# Mutations in an antibody Fv designed against UPF0434 protein SCNRRL3882_5518

Target, UPF0434 protein SCNRRL3882_5518 (residues written without a prefix): MKPDDPLLKILACPLDKGPLHLLAEEAGQEEALYNPRLRRRYPIVDGIPQLLPSSGEQVPDDEHEELLQRMAP

Starting Fv (heavy chain H: and light chain L:, each numbered sequentially): VH: QVQLVQSGAEVKKPGSSVKVSCKASGGIYDRQTDSWVRQAPGQGLEYLGEVTWIRLLTNYNKKFKGRVTITADKSTSTAYMELSSLRSEDTAVYYCARLLKDPKKPSHPAEYWGQGTMVTVSS VL: DVVMTQSPLSLPVTLGQPASISCRSSQSVLSSDGNSYLNWFQQRPGQSPRRLIYKASIRDSGVPDRFSGSGSGTDFTLKISRVEAEDVGVYYCMQTFFIHKTFGQGTKLEIK

Predicted structure:
């Protein structure tokens, strides 16, 4: 998924309906969508966001700050 | 070594607000999170909320229903907690705690605590 | 919210004897990274809290090795192998896995 993908403007977190942020693929780190308000990460599989509530993973305290660093503006 | 210095004790009337500051000595890091915790006399610790400095993102304990506002000022290395619509049950010592992630030791974050600020709410 | 339940709430100990404090969370705090996000704090009389243990078992810098943490998921234990007079205070567990961090009730350790 590209950082300027127009889909990013309309995607919403299934839990709070707020915006999601792209975590671009990096060395050893797969691309994902991130909710920094709830610390929830959703996978992108074959370019398709997985946005069921059950698809989300809780991000622990110490990883959250790293994801904020990776997060696109 | 980081030291957190909080503002002094306050006596407040019900319905007013209090703003407690927490200032770090030493360097400023973008990879830090400041949490606020309170302790009523003879009671345990209660989490109020936090601010993550890299994006100035806040998170609050829902119990307080928007009465808590947490901010941070990077230029002075100071975090603030404001509690509004004070009640007598808000009488407590208020602590700031700072979690710092040293870039050289990212898996071993350090945690520092302020000395506490006594807030007394009485009529 | 995740409820953290400590046992016992009051712990009188003879100097030089071991002490053990239990903490149970109402939901698992085990991450997919294999760590349990459970911290232990000490609050000496009249002082601010101090973190002793993070990620269930990792001792903070400057914490004596007579303190150890164990457990995973929902059940955790803080042990003091030989209690010293300076260990008097209240001990708290806290989970940091979920967004609203929560403390246990505290365990007051006293020398009898």

All structures and binding effects described here are computed predictions, not experimental measurements.

## Trial 1

With H:p.Ile54His and L:p.Ser31Met, the Fv scores below the starting design, which remains the template (the best design so far). Originally, H:Ile54 rests against the target's helical Leu68 and Gln69, while L:Ser31 only grazes Pro60. The variant cannot be placed reliably on the target. Polar histidine may suit Leu68 poorly, but neither mutation is tested alone.

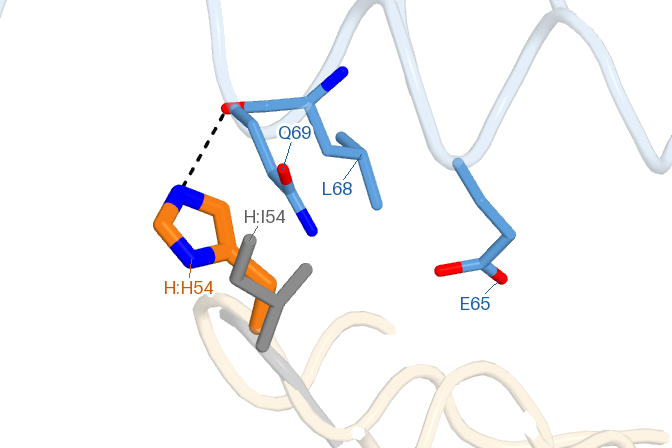
H:p.Ile54His near Glu65, Leu68 and Gln69, with the old side chain gray, the new one orange and target residues blue. The close-ups each come from a single predicted structure, whose polar contacts are dashed; the text goes by what most predictions agree on, which may be fewer bonds.

## Trial 2

The combination H:p.Ile54Asp, L:p.Tyr37Leu and L:p.Phe97Leu comes out behind in the prediction and is dropped. In the template, L:Tyr37 lies against Pro60 and hydrogen-bonds to Asp62, while L:Phe97 covers Gln58 and Pro60. No dependable pose emerges for the variant. Removing both rings around Pro60 could be responsible, as could placing a carboxylate beside nonpolar Leu68.

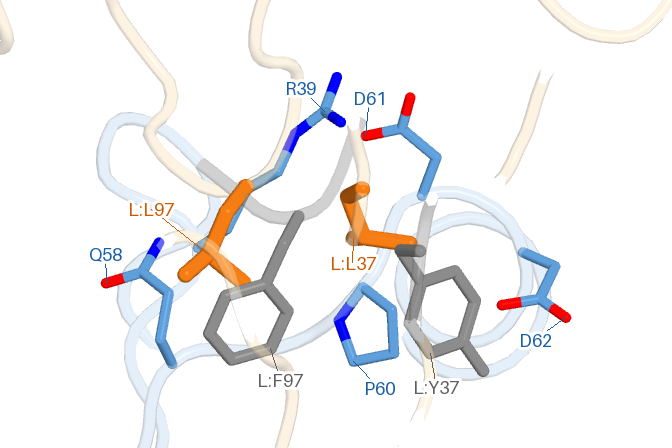
L:p.Phe97Leu and L:p.Tyr37Leu with target residues Arg39, Gln58, Pro60, Asp61 and Asp62.

## Trial 3

Introducing H:p.Leu57Trp and H:p.Asn59Glu leaves the prediction about level, so the template stands. Tryptophan keeps leucine's contacts with Pro36 and Leu68 and also reaches Arg37. Glutamate loses asparagine's hydrogen bond to the Arg37 backbone, consistent with its lack of a side-chain donor. The added packing and the lost bond may offset each other.

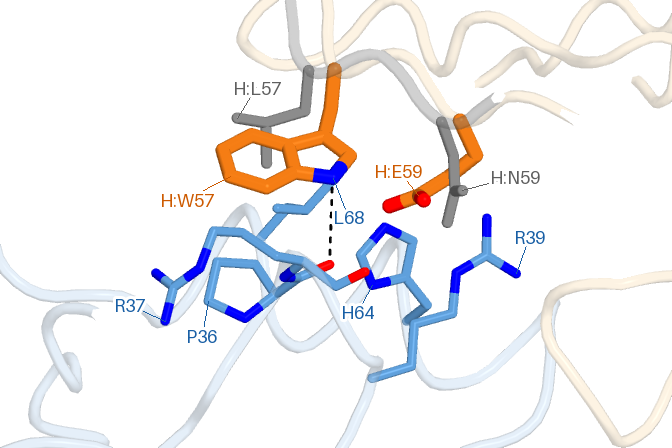
H:p.Leu57Trp and H:p.Asn59Glu beside the target's Pro36, Arg37, Arg39 and Leu68.

## Trial 4

For H:p.Thr33Val, H:p.Ile54Tyr and H:p.Leu99Phe, the predicted effect is negative, and none is kept. Beforehand, H:Thr33 has no persistent target contact and H:Leu99 only brushes Asp61. The variant's placement is too uncertain to assign new contacts. Tyrosine may be too bulky for the site against Leu68 and Gln69, although the other mutations could contribute.

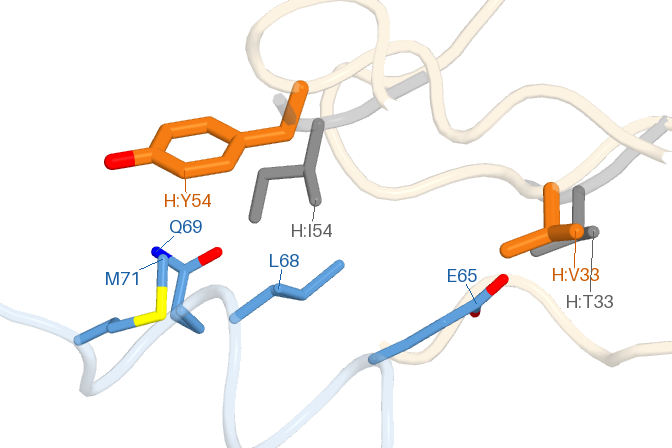
H:p.Ile54Tyr and H:p.Thr33Val superimposed on the template's pose, near Glu65, Leu68, Gln69 and Met71.

## Trial 5

On its own, H:p.Leu99Arg is predicted to stabilize the complex and enters the template. Where leucine scarcely reaches Asp61, this CDR-H3 arginine lies against it and forms salt bridges with both Asp61 and Glu65. The likely benefit is a long, positive side chain facing an acidic helix. Elsewhere, target Arg39 trades hydrogen bonds to the L:Phe97 and L:Phe98 backbones for a salt bridge with H:Glu50.

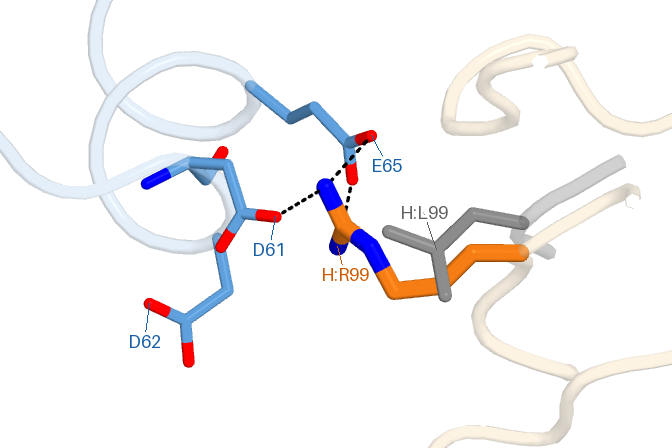
H:p.Leu99Arg with the target's Asp61, Asp62 and Glu65.

## Trial 6

The pair H:p.Lys101Arg and L:p.Ile99Val comes out ahead in the prediction and is carried forward. The lysine pairs with Glu66, whereas arginine bridges Asp62 and Glu65 and hydrogen-bonds to the Asp61 backbone. Valine preserves isoleucine's packing against Leu38 and Arg39. Meanwhile, H:Asn59 gains hydrogen bonds and H:Arg99 gives up its Glu65 bridge. Arginine's broad guanidinium group plausibly drives the gain, though its effect is not isolated.

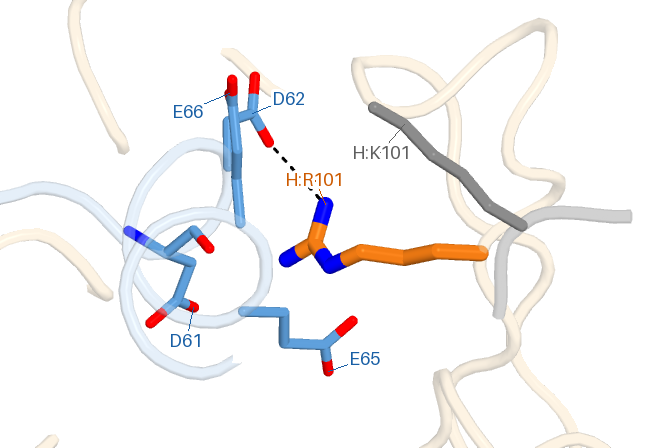
H:p.Lys101Arg among target residues Asp61, Asp62, Glu65 and Glu66.

## Trial 7

A variant carrying H:p.Gln32Ile and H:p.Leu57Met scores above the template and replaces it. H:Ile32 stays at the margin of Glu65, as the glutamine does, and H:Met57 meets the same Pro36 and Leu68 as leucine. Flexible methionine might fit this nonpolar patch more closely, but the contacts do not explain the improvement.

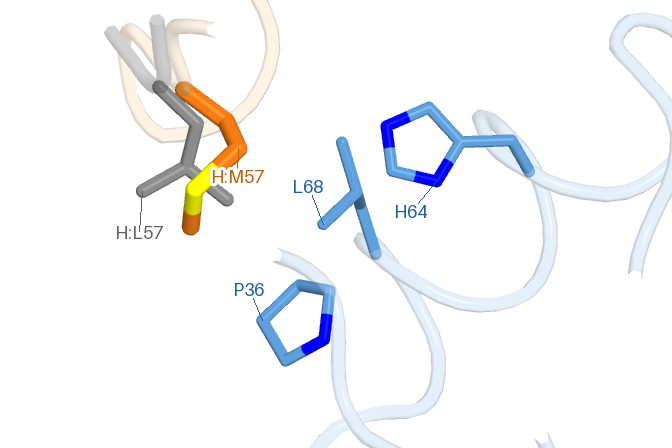
H:p.Leu57Met next to the target's Pro36, His64 and Leu68.

## Trial 8

Together, L:p.Lys55Tyr and L:p.Phe98Ala are predicted to destabilize the complex, leaving the template unchanged. Tyrosine replaces lysine's salt bridge to Asp62 with a hydrogen bond, and L:Tyr37 loses its own bond to that aspartate. Alanine gives up the phenylalanine's contact with Gln58. Lost charge pairing, lost packing or both could account for the decline.

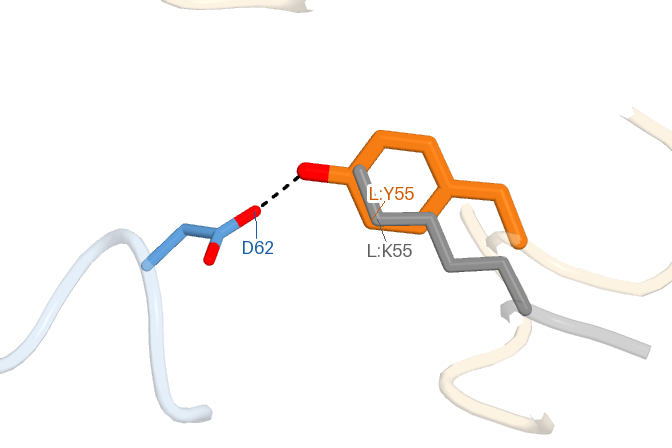
L:p.Lys55Tyr and target residue Asp62.

## Trial 9

The predicted effect of H:p.Arg55Lys is roughly neutral, and the template keeps arginine. Lysine still hydrogen-bonds to the backbones of Leu68 and Met71, although it no longer packs against them. This suggests that donating hydrogen bonds near the end of the helix matters more here than arginine's extra surface.

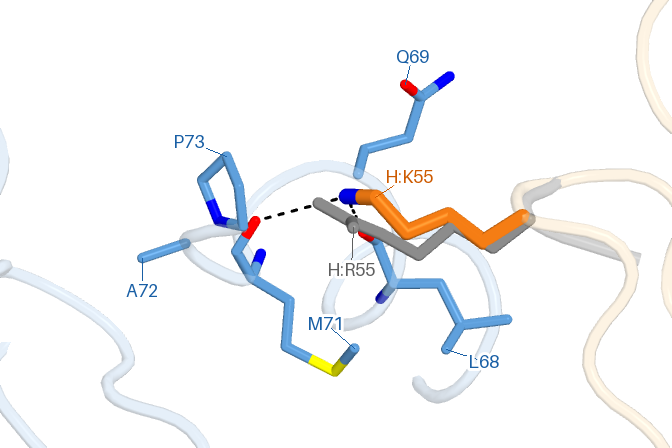
H:p.Arg55Lys alongside target residues Leu68, Gln69, Met71, Ala72 and Pro73.

## Trial 10

With H:p.Ile54Val and H:p.Ala110Ser, the Fv scores about even with the template, which is retained. Valine touches Glu65, Leu68 and Gln69 just as isoleucine now does, while neither H:Ala110 nor H:Ser110 steadily engages the target. H:Arg31 loses a salt bridge to Glu66 without evident net cost. A smaller, branched aliphatic residue thus seems tolerated against the helix.

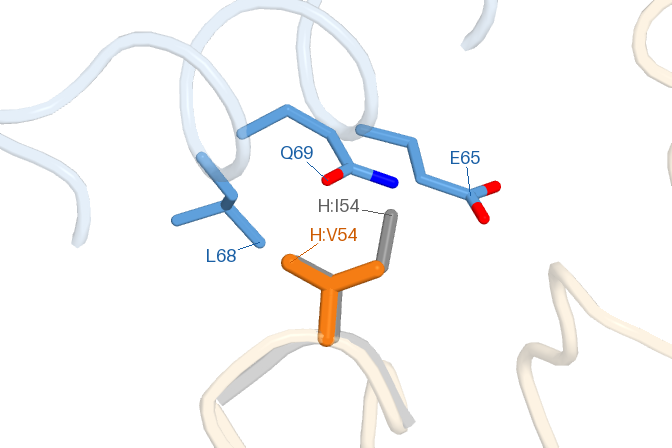
H:p.Ile54Val with the target's Glu65, Leu68 and Gln69.

## Trial 11

Combining H:p.Arg31Ile with L:p.Lys101Glu has a negative predicted effect, and both are discarded. Isoleucine forfeits arginine's salt bridge to Glu66 and hydrogen bond to Gln69. Glutamate removes the lysine's like-charge approach to Arg39, but turns a salt bridge with Asp61 into an encounter between two acids. The bridge from H:Glu50 to Arg39 also disappears. Withdrawing positive charge from the acidic helix is the probable cost.

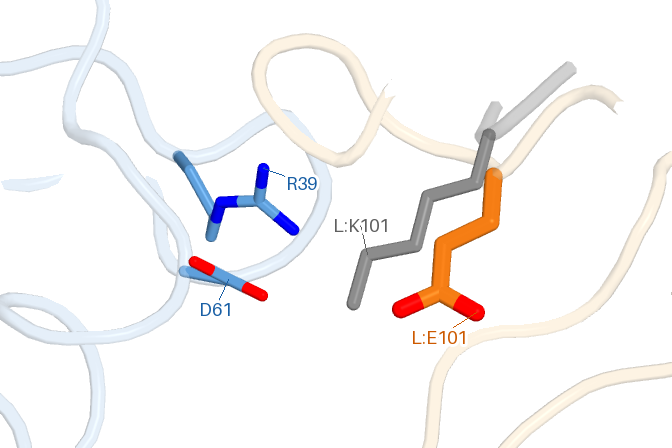
L:p.Lys101Glu near target residues Arg39 and Asp61.

## Trial 12

The variant with H:p.Ile54Gln and H:p.Arg55Trp comes out behind in the prediction, so the template holds. Glutamine retains contact with Leu68 and Gln69 but not Glu65. Tryptophan extends onto Ala72 and Pro73 and keeps the hydrogen bond to the Leu68 backbone, yet loses the one to Met71. The wider contact apparently fails to compensate for that loss, for glutamine's polarity beside Leu68, or for both.

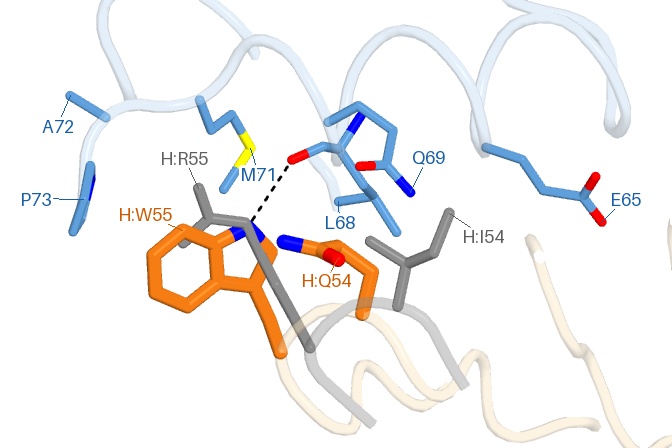
H:p.Arg55Trp and H:p.Ile54Gln with the target's Glu65, Leu68, Gln69, Met71, Ala72 and Pro73.

## Trial 13

Jointly, H:p.Met57Phe, H:p.Pro109Glu and L:p.Asp33Lys are predicted to stabilize the complex, and all join the template. Phenylalanine adds Arg37 to methionine's contacts with Pro36 and Leu68. L:Asp33 sits close to the similarly charged Asp62, whereas L:Lys33 rests against Glu63, though without a salt bridge. H:Pro109 skims Asp62, and its replacement makes no lasting contact. H:Arg99 also recovers its Glu65 bridge. Broader packing and relief of repulsion are both plausible causes, but cannot be separated.

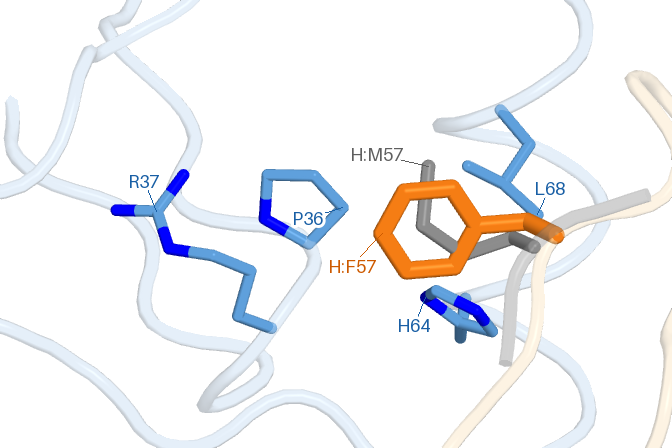
H:p.Met57Phe beside target residues Pro36, Arg37, His64 and Leu68.

## Trial 14

After H:p.Arg99Lys and L:p.Tyr37Phe, the Fv scores below the template and is set aside. Lysine keeps the Asp61 salt bridge but loses arginine's packing there and its bridge to Glu65. Phenylalanine still lies against Pro60 and Asp62 but lacks the hydroxyl that bonds to Asp62. Each conservative mutation removes a polar interaction, and either loss may matter.

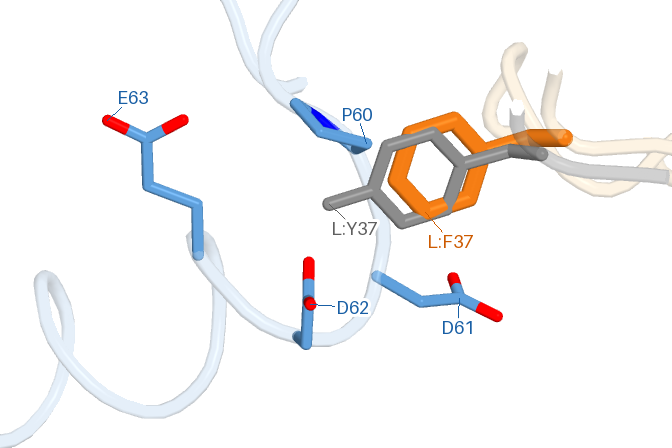
L:p.Tyr37Phe with the target's Pro60, Asp61, Asp62 and Glu63.

## Trial 15

The single mutation H:p.Arg99Tyr is predicted to destabilize the complex and is not adopted. Tyrosine makes only glancing contact with Asp61, leaving arginine's salt bridges to Asp61 and Glu65 unreplaced. Nearby, H:Arg101 gains a bridge to Asp61 but loses one to Glu66. This site appears to need positive charge rather than bulk alone.

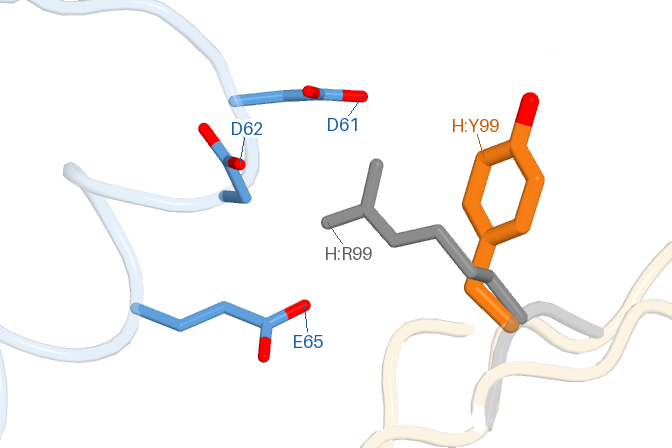
H:p.Arg99Tyr near target residues Asp61, Asp62 and Glu65.

## The resulting design and what the predictions favor

The best design is the template from trial 13, which comes out far ahead of the starting Fv in the prediction. It carries H:p.Gln32Ile, H:p.Leu57Phe, H:p.Leu99Arg, H:p.Lys101Arg, H:p.Pro109Glu, L:p.Asp33Lys and L:p.Ile99Val, and its interface is modelled with confidence.

Final Fv: VH: QVQLVQSGAEVKKPGSSVKVSCKASGGIYDRITDSWVRQAPGQGLEYLGEVTWIRLFTNYNKKFKGRVTITADKSTSTAYMELSSLRSEDTAVYYCARRLRDPKKPSHEAEYWGQGTMVTVSS VL: DVVMTQSPLSLPVTLGQPASISCRSSQSVLSSKGNSYLNWFQQRPGQSPRRLIYKASIRDSGVPDRFSGSGSGTDFTLKISRVEAEDVGVYYCMQTFFVHKTFGQGTKLEIK

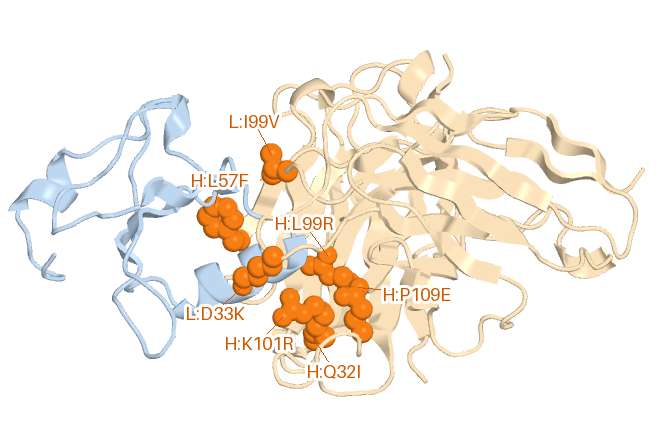
The whole final complex, with the target pale blue, the Fv pale orange and side chains that differ from the start as orange spheres.

The predictions chiefly favor positive charge facing the target's Asp61, Asp62, Glu65 and Glu66. H:Arg99 has the clearest support, outscoring both leucine and tyrosine in single-mutation comparisons. H:Arg101, H:Arg31, L:Lys55 and L:Lys101 supply further salt bridges, although each is tested only alongside another mutation. Opposite the target's Arg39, the partner is instead an acid, H:Glu50.

Around these charges, the models favor nonpolar packing: isoleucine or valine at H:54 against Leu68, a hydrophobic residue such as phenylalanine at H:57 between Pro36 and Leu68, and the rings of L:Tyr37 and L:Phe97 at Pro60. Hydrogen-bond donors complete the interface, with arginine or lysine at H:55 for the Leu68 and Met71 backbones, H:Asn59 for the Pro36 and Arg37 backbones, and the L:Tyr37 hydroxyl for Asp62.

Largely on the evidence of combined mutations, the predictions disfavor polar or aromatic residues at H:54, acids at L:33 or L:101, and replacements that sacrifice salt bridges to the acidic helix without supplying new ones.